# Exploring a minibinder's interface with a DUF507 protein

The target is a DUF507 domain-containing protein from unclassified Deltaproteobacteria.

Target sequence: MRLSDERITFLSGHIVKSLVMEKLIETDSESFLAQDIKKMIVFFLKHEETVDQKVRDKIASIKRGIPEHSREWDVLYEQYYNEEMRKLK

Starting minibinder sequence: MSRRDEEIEFFLRMLKEKLKRRYFVKVSDSEIKSHKKKYKRMLDKFEDGDKDLKLVLLILIAFLDLAEEEEKRKEEEEEEEEE

A model of the two together, with the target as the first chain:
Amino acid sequence: MRLSDERITFLSGHIVKSLVMEKLIETDSESFLAQDIKKMIVFFLKHEETVDQKVRDKIASIKRGIPEHSREWDVLYEQYYNEEMRKLK
Amino acid sequence: MSRRDEEIEFFLRMLKEKLKRRYFVKVSDSEIKSHKKKYKRMLDKFEDGDKDLKLVLLILIAFLDLAEEEEKRKEEEEEEEEE
Repeated sequence: MRLSDERITFLSGHIVKSLVMEKLIETDSESFLAQDIKKMIVFFLKHEETVDQKVRDKIASIKRGIPEHSREWDVLYEQYYNEEMRKLK
Repeated sequence: MSRRDEEIEFFLRMLKEKLKRRYFVKVSDSEIKSHKKKYKRMLDKFEDGDKDLKLVLLILIAFLDLAEEEEKRKEEEEEEEEE
């Protein structure tokens, strides 16, 4: 995970405040909503990390050798990343 | 779909399956479209490296997508009842 727990907690609270201030939601508890949003962020970040590694391994397994930082590598990374992200729920 | 679109869909799925029961979304269709346009412009202006703002905007847009789906569902129910 690349964000600290304290940072994620701050972001989650900020999101709830933004939603309530803009009158986009009503909630019986801002703290429970913030806690739920924090769980979403943590899950997303863990999943993103897993997807990143799977995609890198997939490209590395291509026998002809595709150098990281090449244009071809970047195109494949974005393609494979999107494919892996669609698979989750 | 772009990477940002896939990530928004991720959060939308999470909201629909795990979180929406605790929250009531109350927005008009015009406010939804206005806020989505604003947040998407903010994403366009920010580059890689500001992950905090990216996460905030992705989740806010996902909430607005959920609100938009709920508004469509209500419209469909009203049309069926009037028939």

Every structure here is a computed model, and every binding outcome is predicted rather than measured.

## 1. What do F11I and K18P do to the bound state?

They are predicted to destabilise it, so the starting design stays. In the binder's first helix, I11 still meets the target's M40 and F44, but offers these hydrophobic residues less surface than phenylalanine did. In the following loop, proline only grazes target D36, where lysine had no steady contact. Either the smaller side chain or the stiffer backbone could be responsible.

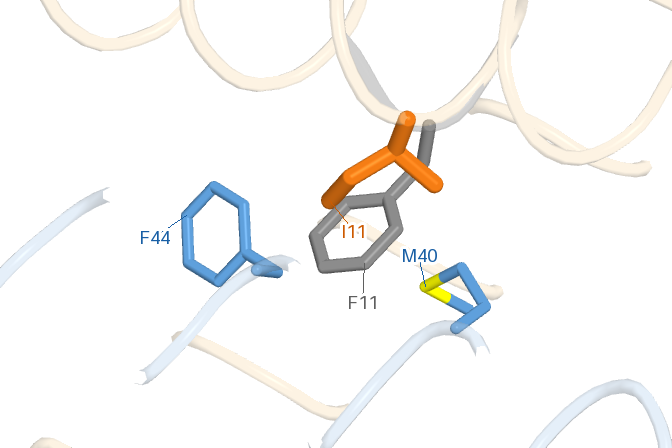
F11I beside target M40 and F44, with the old side chain in gray, the new one in orange and target residues in blue. Dashes in these pictures mark polar contacts in a single prediction; the text goes by what most predictions agree on, which may be fewer bonds.

## 2. Do R13L and Y23F compromise binding?

Yes, predicted binding suffers badly, and the mutant cannot be placed reliably on the target. In the starting design, R13 in the first helix only brushes target M85 and L88. Loop residue Y23 lies against target T27 and L33 and hydrogen bonds to D36. The substitutions remove a charge and a hydroxyl, but there are no dependable new contacts to show which loss matters.

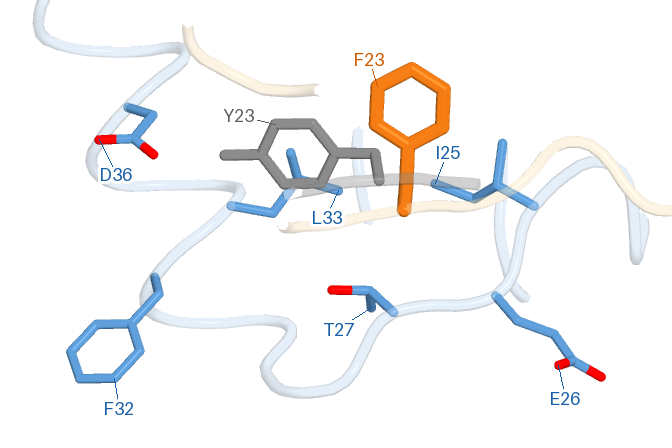
Y23F among target residues including T27, L33 and D36.

## 3. Is there any binding penalty from E17H and D52E?

None; the prediction is a bonus, and this mutant becomes the best design so far. In the binder's third helix, E52 keeps aspartate's salt bridge to target R7 and its contact with L11, and now reaches L3. Its neighbour K51 picks up target M1. In the loop, H17 gives up a salt bridge to target K89 and finds no steady partner.

Glutamate's extra methylene plausibly improves packing while preserving the charge pair, though the gain cannot be assigned to either substitution alone. Both carry forward.

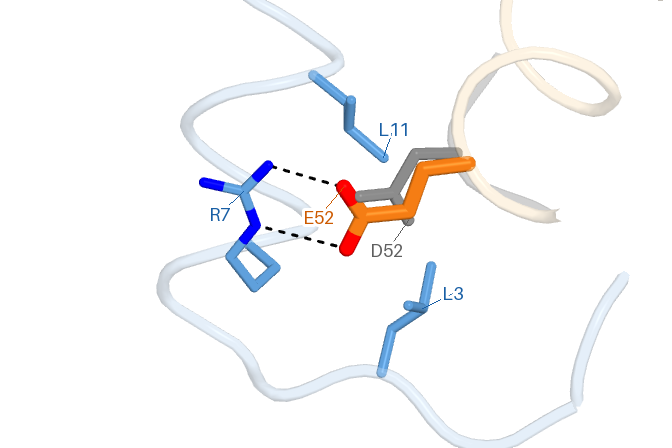
D52E with target L3, R7 and L11.

## 4. How do E6M and L58M affect the bound state?

The modelled complex is destabilised, and neither is kept. In the first helix, M6 rests on target N82 and R86 as glutamate did, but cannot form the salt bridge to R86. Position 58, in the third helix, has no steady target contact before or after. The lost charge pair is the likelier cause, even though binder K51 gains one with target E48.

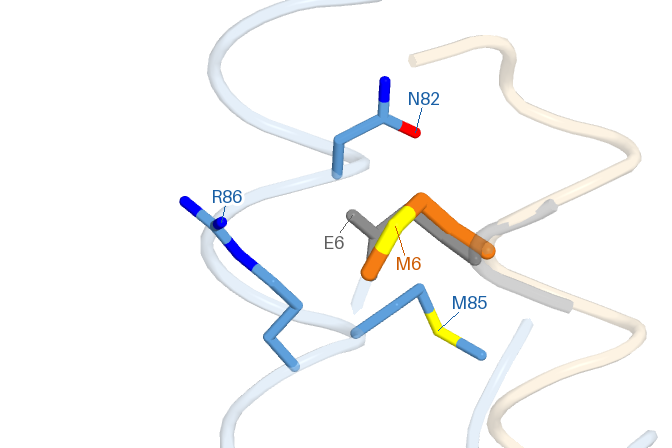
E6M with target N82, M85 and R86.

## 5. Is binding compromised by R3D and F10Y?

Yes, severely, according to the prediction. R3, in the first helix, forms salt bridges with target E48 and E78 and leans on Y81; aspartate instead puts a negative charge near E78. Further along, Y10 keeps phenylalanine's contacts with target F43, F44 and L88 but loses H47 and M85. Charge repulsion and a hydroxyl in a largely nonpolar site may both contribute.

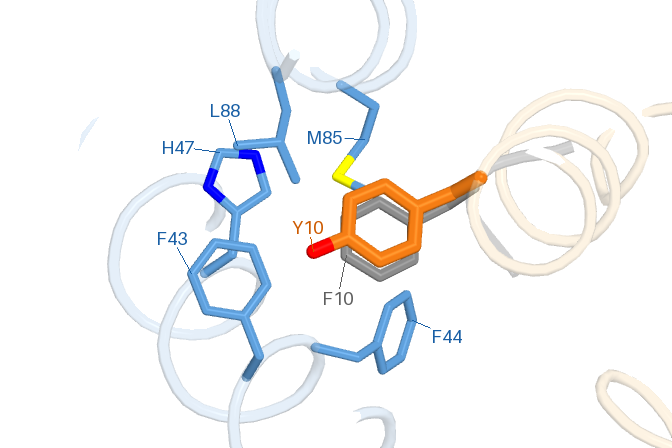
F10Y with target F43, F44, H47, M85 and L88.

## 6. Do F10H, L19V and I59R carry a binding penalty?

Yes, a large predicted one, with no convincing bound arrangement. All three alter hydrophobic contacts. Binder F10 sits against target F43 and F44, loop residue L19 against D36 and M40, and third-helix I59 against I15 and I41. Placing arginine's charge between two isoleucines looks especially costly, but the more polar histidine and shorter valine could share the blame.

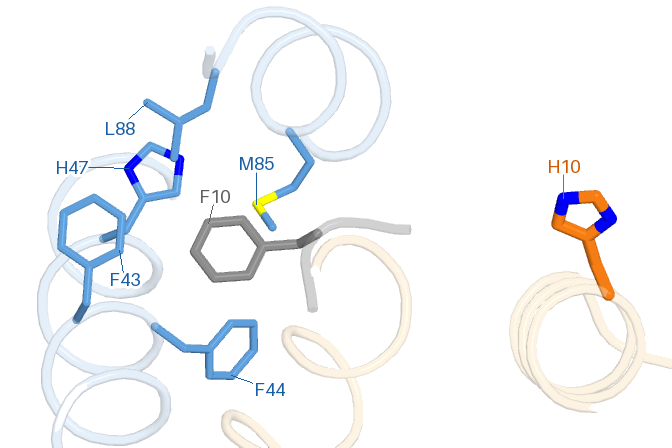
F10H laid onto the earlier design's pose, with target F43, F44, H47, M85 and L88.

## 7. What is the impact of E7T and E52R on the bound state?

It is predicted to be much less stable, and the model settles on no trustworthy complex. In the first helix, E7 touches target F44 and hydrogen bonds to Y81, which threonine may be too short to reach. E52R turns the salt-bridge partner of target R7 into another positive charge. Any relief from removing binder E7's charge near target E48 is apparently outweighed.

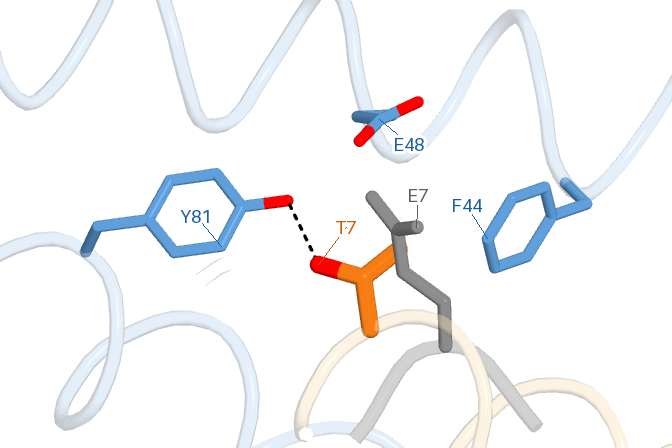
E7T with target F44, E48 and Y81.

## 8. Do S2T and R3D compromise binding?

Yes, computed binding is far weaker. Near the binder's N-terminus, S2 only skims target N82, so it has little to lose, whereas R3 engages E48, E78 and Y81. Neither replacement holds a steady contact. Hydrogen bonds from binder M1 to target N82 and from binder R13 to target L88 also disappear. R3D has now featured in two steep declines, which casts suspicion on it without isolating it.

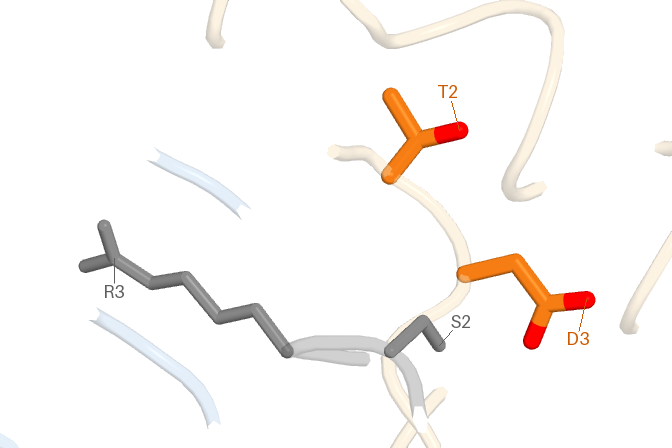
R3D and S2T, with the old binder laid onto the new pose and no target residue close enough to draw.

## 9. Any binding penalty from R3E, M14G and E52A?

Yes, a heavy one is predicted. Binder E3 still touches target Y81 but loses arginine's salt bridges. In the loop, M14 covered target M40 and F43, while glycine scarcely reaches M40. A52 retains target L11 but lets go of L3 and R7. Binder K51 gains contacts with target L45 and E48, seemingly too little to offset losses at three separate sites.

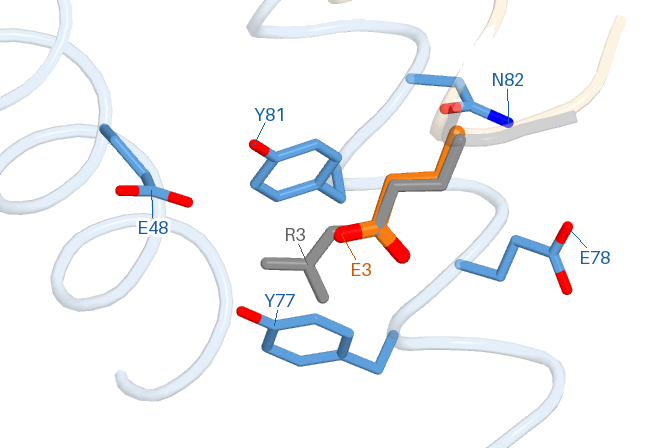
R3E with target residues including E48, E78 and Y81.

## 10. How does the bound state respond to R3W, R13L and Y39P?

It is strongly destabilised in the prediction, leaving the binder's placement uncertain. Tryptophan cannot reproduce R3's salt bridges to target E48 and E78, and leucine's side chain cannot hydrogen bond to the target's L88 backbone as R13 does. Binder Y39 has only glancing contact with target E22 and L24, but it lies in the second helix, which proline could distort. Any of these might explain the result.

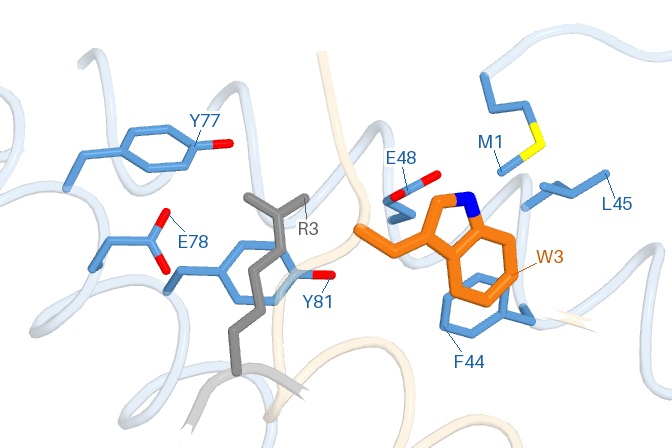
R3W laid onto the earlier design's pose, near target residues including E48, Y77, E78 and Y81.

## 11. Is binding compromised by R3K, E7D and K26Q?

No, predicted binding is about the same, and the best design so far is unchanged. Binder K3 keeps a salt bridge to target E48 and lies against Y77 and Y81. D7 preserves glutamate's contacts, including the hydrogen bond to target Y81. Both retain their charge, which may be why they are tolerated.

In the loop, Q26 loses a salt bridge to target E26 and a backbone hydrogen bond to L24. These are either dispensable or offset elsewhere, perhaps by binder E6's new contact with target M85.

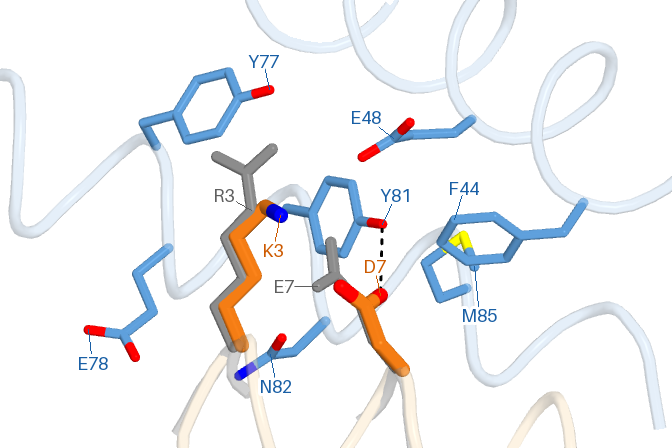
R3K and E7D with target residues including F44, E48, Y77, E78 and Y81.

## 12. Is there a binding penalty for R13K, L15P and R21K?

None; predicted binding improves, and all three join the best design so far. K13 trades a hydrogen bond to the target's L88 backbone for packing against that residue. P15, just past the first helix, touches target F43 where leucine touched M40. K21 makes a backbone hydrogen bond to target D36, where arginine had no steady contact.

Nearby, binder F11 gains target F43, while K18 and L19 engage target K39. Binder R3 loses its salt bridge to target E48, but E7 is no longer close to that like charge. Such scattered changes suggest a resettled interface, possibly with proline steering the loop, though no single substitution can claim the credit.

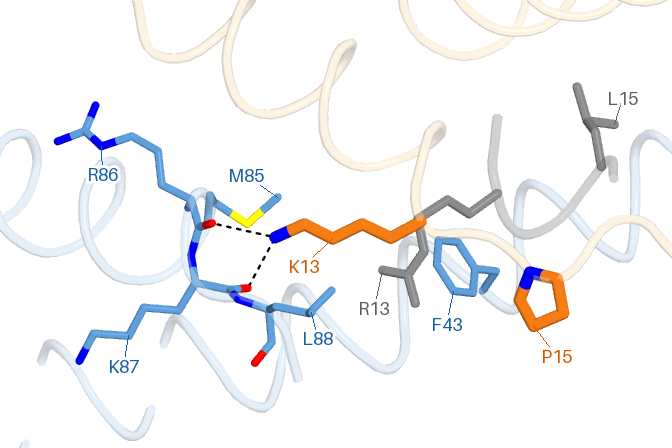
R13K and L15P near target residues including F43 and L88, with the old binder laid onto the new pose.

## 13. What do F11L, K21D and Y39K do to the bound state?

They are predicted to destabilise it greatly, and no reliable complex emerges. Leucine removes the aromatic ring that F11 sets against target M40, F43 and F44. D21 brings a negative charge to a position whose backbone bonds to target D36, itself acidic. Y39K replaces a tyrosine that now hydrogen bonds to target E22. Each is a plausible cost, and they cannot be separated here.

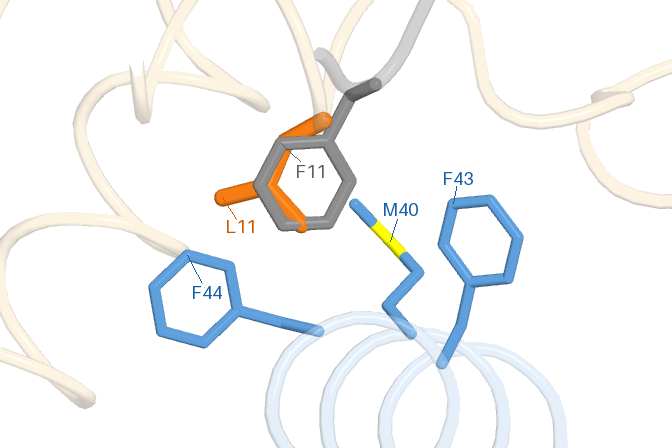
F11L with target M40, F43 and F44.

## 14. Do F10H and R22F compromise binding?

Yes, binding is expected to be far weaker. H10 stays near target F44, H47 and M85 but loses F43, as do binder F11 and P15. In the loop, R22 had a salt bridge to target D28, a backbone hydrogen bond to T27 and contact with F32; phenylalanine lies against I25 and L33 instead. A more polar ring probably suits the aromatic patch poorly, and the loop's new packing may not repay its lost polar bonds.

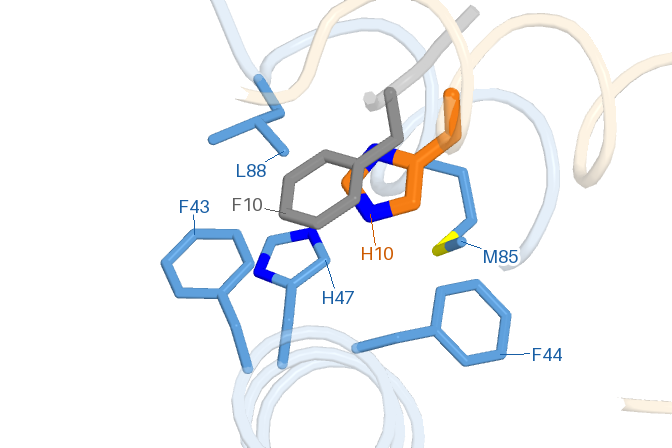
F10H with target F43, F44, H47, M85 and L88.

## 15. Any binding penalty from E7S, E52K and L55V?

Yes, the computed penalty is large, and the mutant has no credible docked position. The pattern echoes mutant 7: a short side chain replaces E7, the partner of target Y81, and a positive charge replaces E52, the partner of target R7. In the third helix, valine may also fall short of the surface that L55 covers on target M1, F44 and L45.

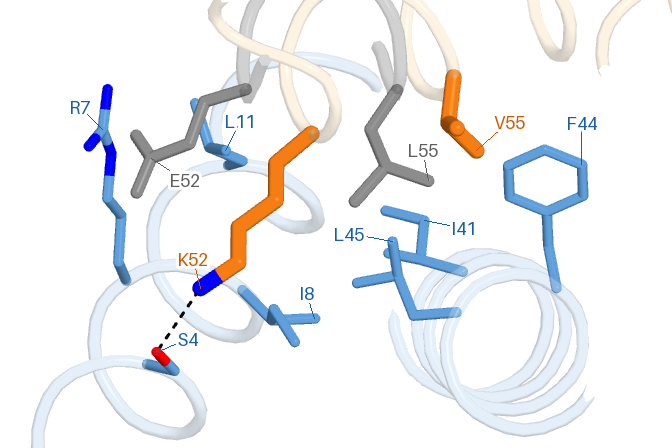
L55V and E52K with target residues including R7, L11, F44 and L45.

## 16. How do K13F, M14H and Y23F affect the bound state?

The modelled complex is greatly destabilised, so none is kept. F13 loses lysine's contact with target L88. H14 leaves methionine's place on target M40 and F43 and merely brushes K89, while binder P15 also loses F43. F23 keeps target L33 and adds I25. The loss of hydrophobic cover at position 14 is a reasonable suspect, as in mutant 9, though binder R3's salt bridge to target E78 disappears too.

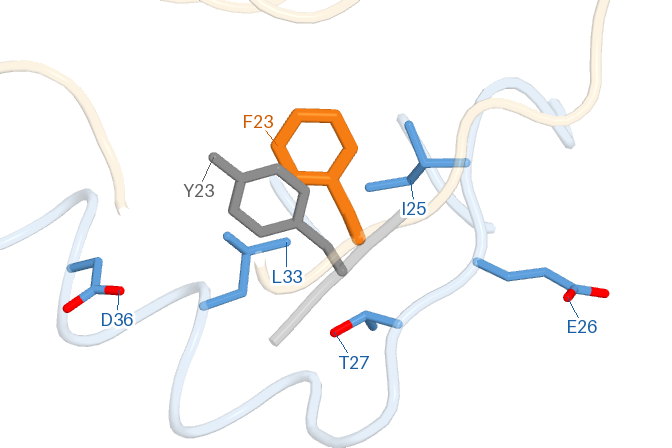
Y23F with target I25, E26, T27, L33 and D36.

## What this target wants from a binder

The best design overall is mutant 12, which carries R13K, L15P, E17H, R21K and D52E. It is predicted to bind far better than the starting design, with a confidently modelled interface.

Final sequence: MSRRDEEIEFFLKMPKHKLKKRYFVKVSDSEIKSHKKKYKRMLDKFEDGDKELKLVLLILIAFLDLAEEEEKRKEEEEEEEEE

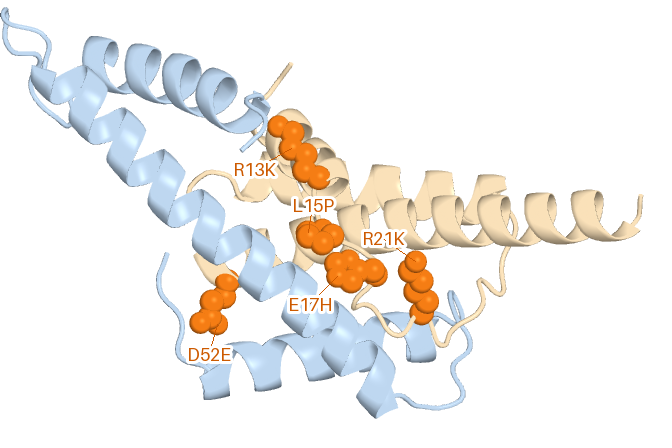
The final complex, with the target in pale blue, the binder in pale orange and side chains that differ from the start as orange spheres.

Because every mutant combines substitutions, preferences at single positions are inferences. The predictions favor broad hydrophobic cover of target M40, F43 and F44, supplied by binder F10, F11 and M14, with P15 alongside. The binder's third helix extends that cover through L55, I59, L60 and F63, reaching target I15, L19, I37 and I41.

Around this core, they favor complementary charges: arginine or lysine at binder position 3 near target E48 and E78, glutamate at 6 for target R86, and glutamate at 52 for target R7. Either acidic residue at position 7 can hydrogen bond to target Y81. The binder's loop contributes backbone hydrogen bonds to target L24, E26, D36 and K39, and its R22 pairs with target D28. Not every salt bridge is essential, since those from binder positions 17 and 26 are lost in mutants predicted to bind at least as well.

The predictions argue against reversing the charge at binder positions 3 or 52, removing the acid at 6 or 7, and putting smaller or more polar side chains at 10, 11, 14 or 59.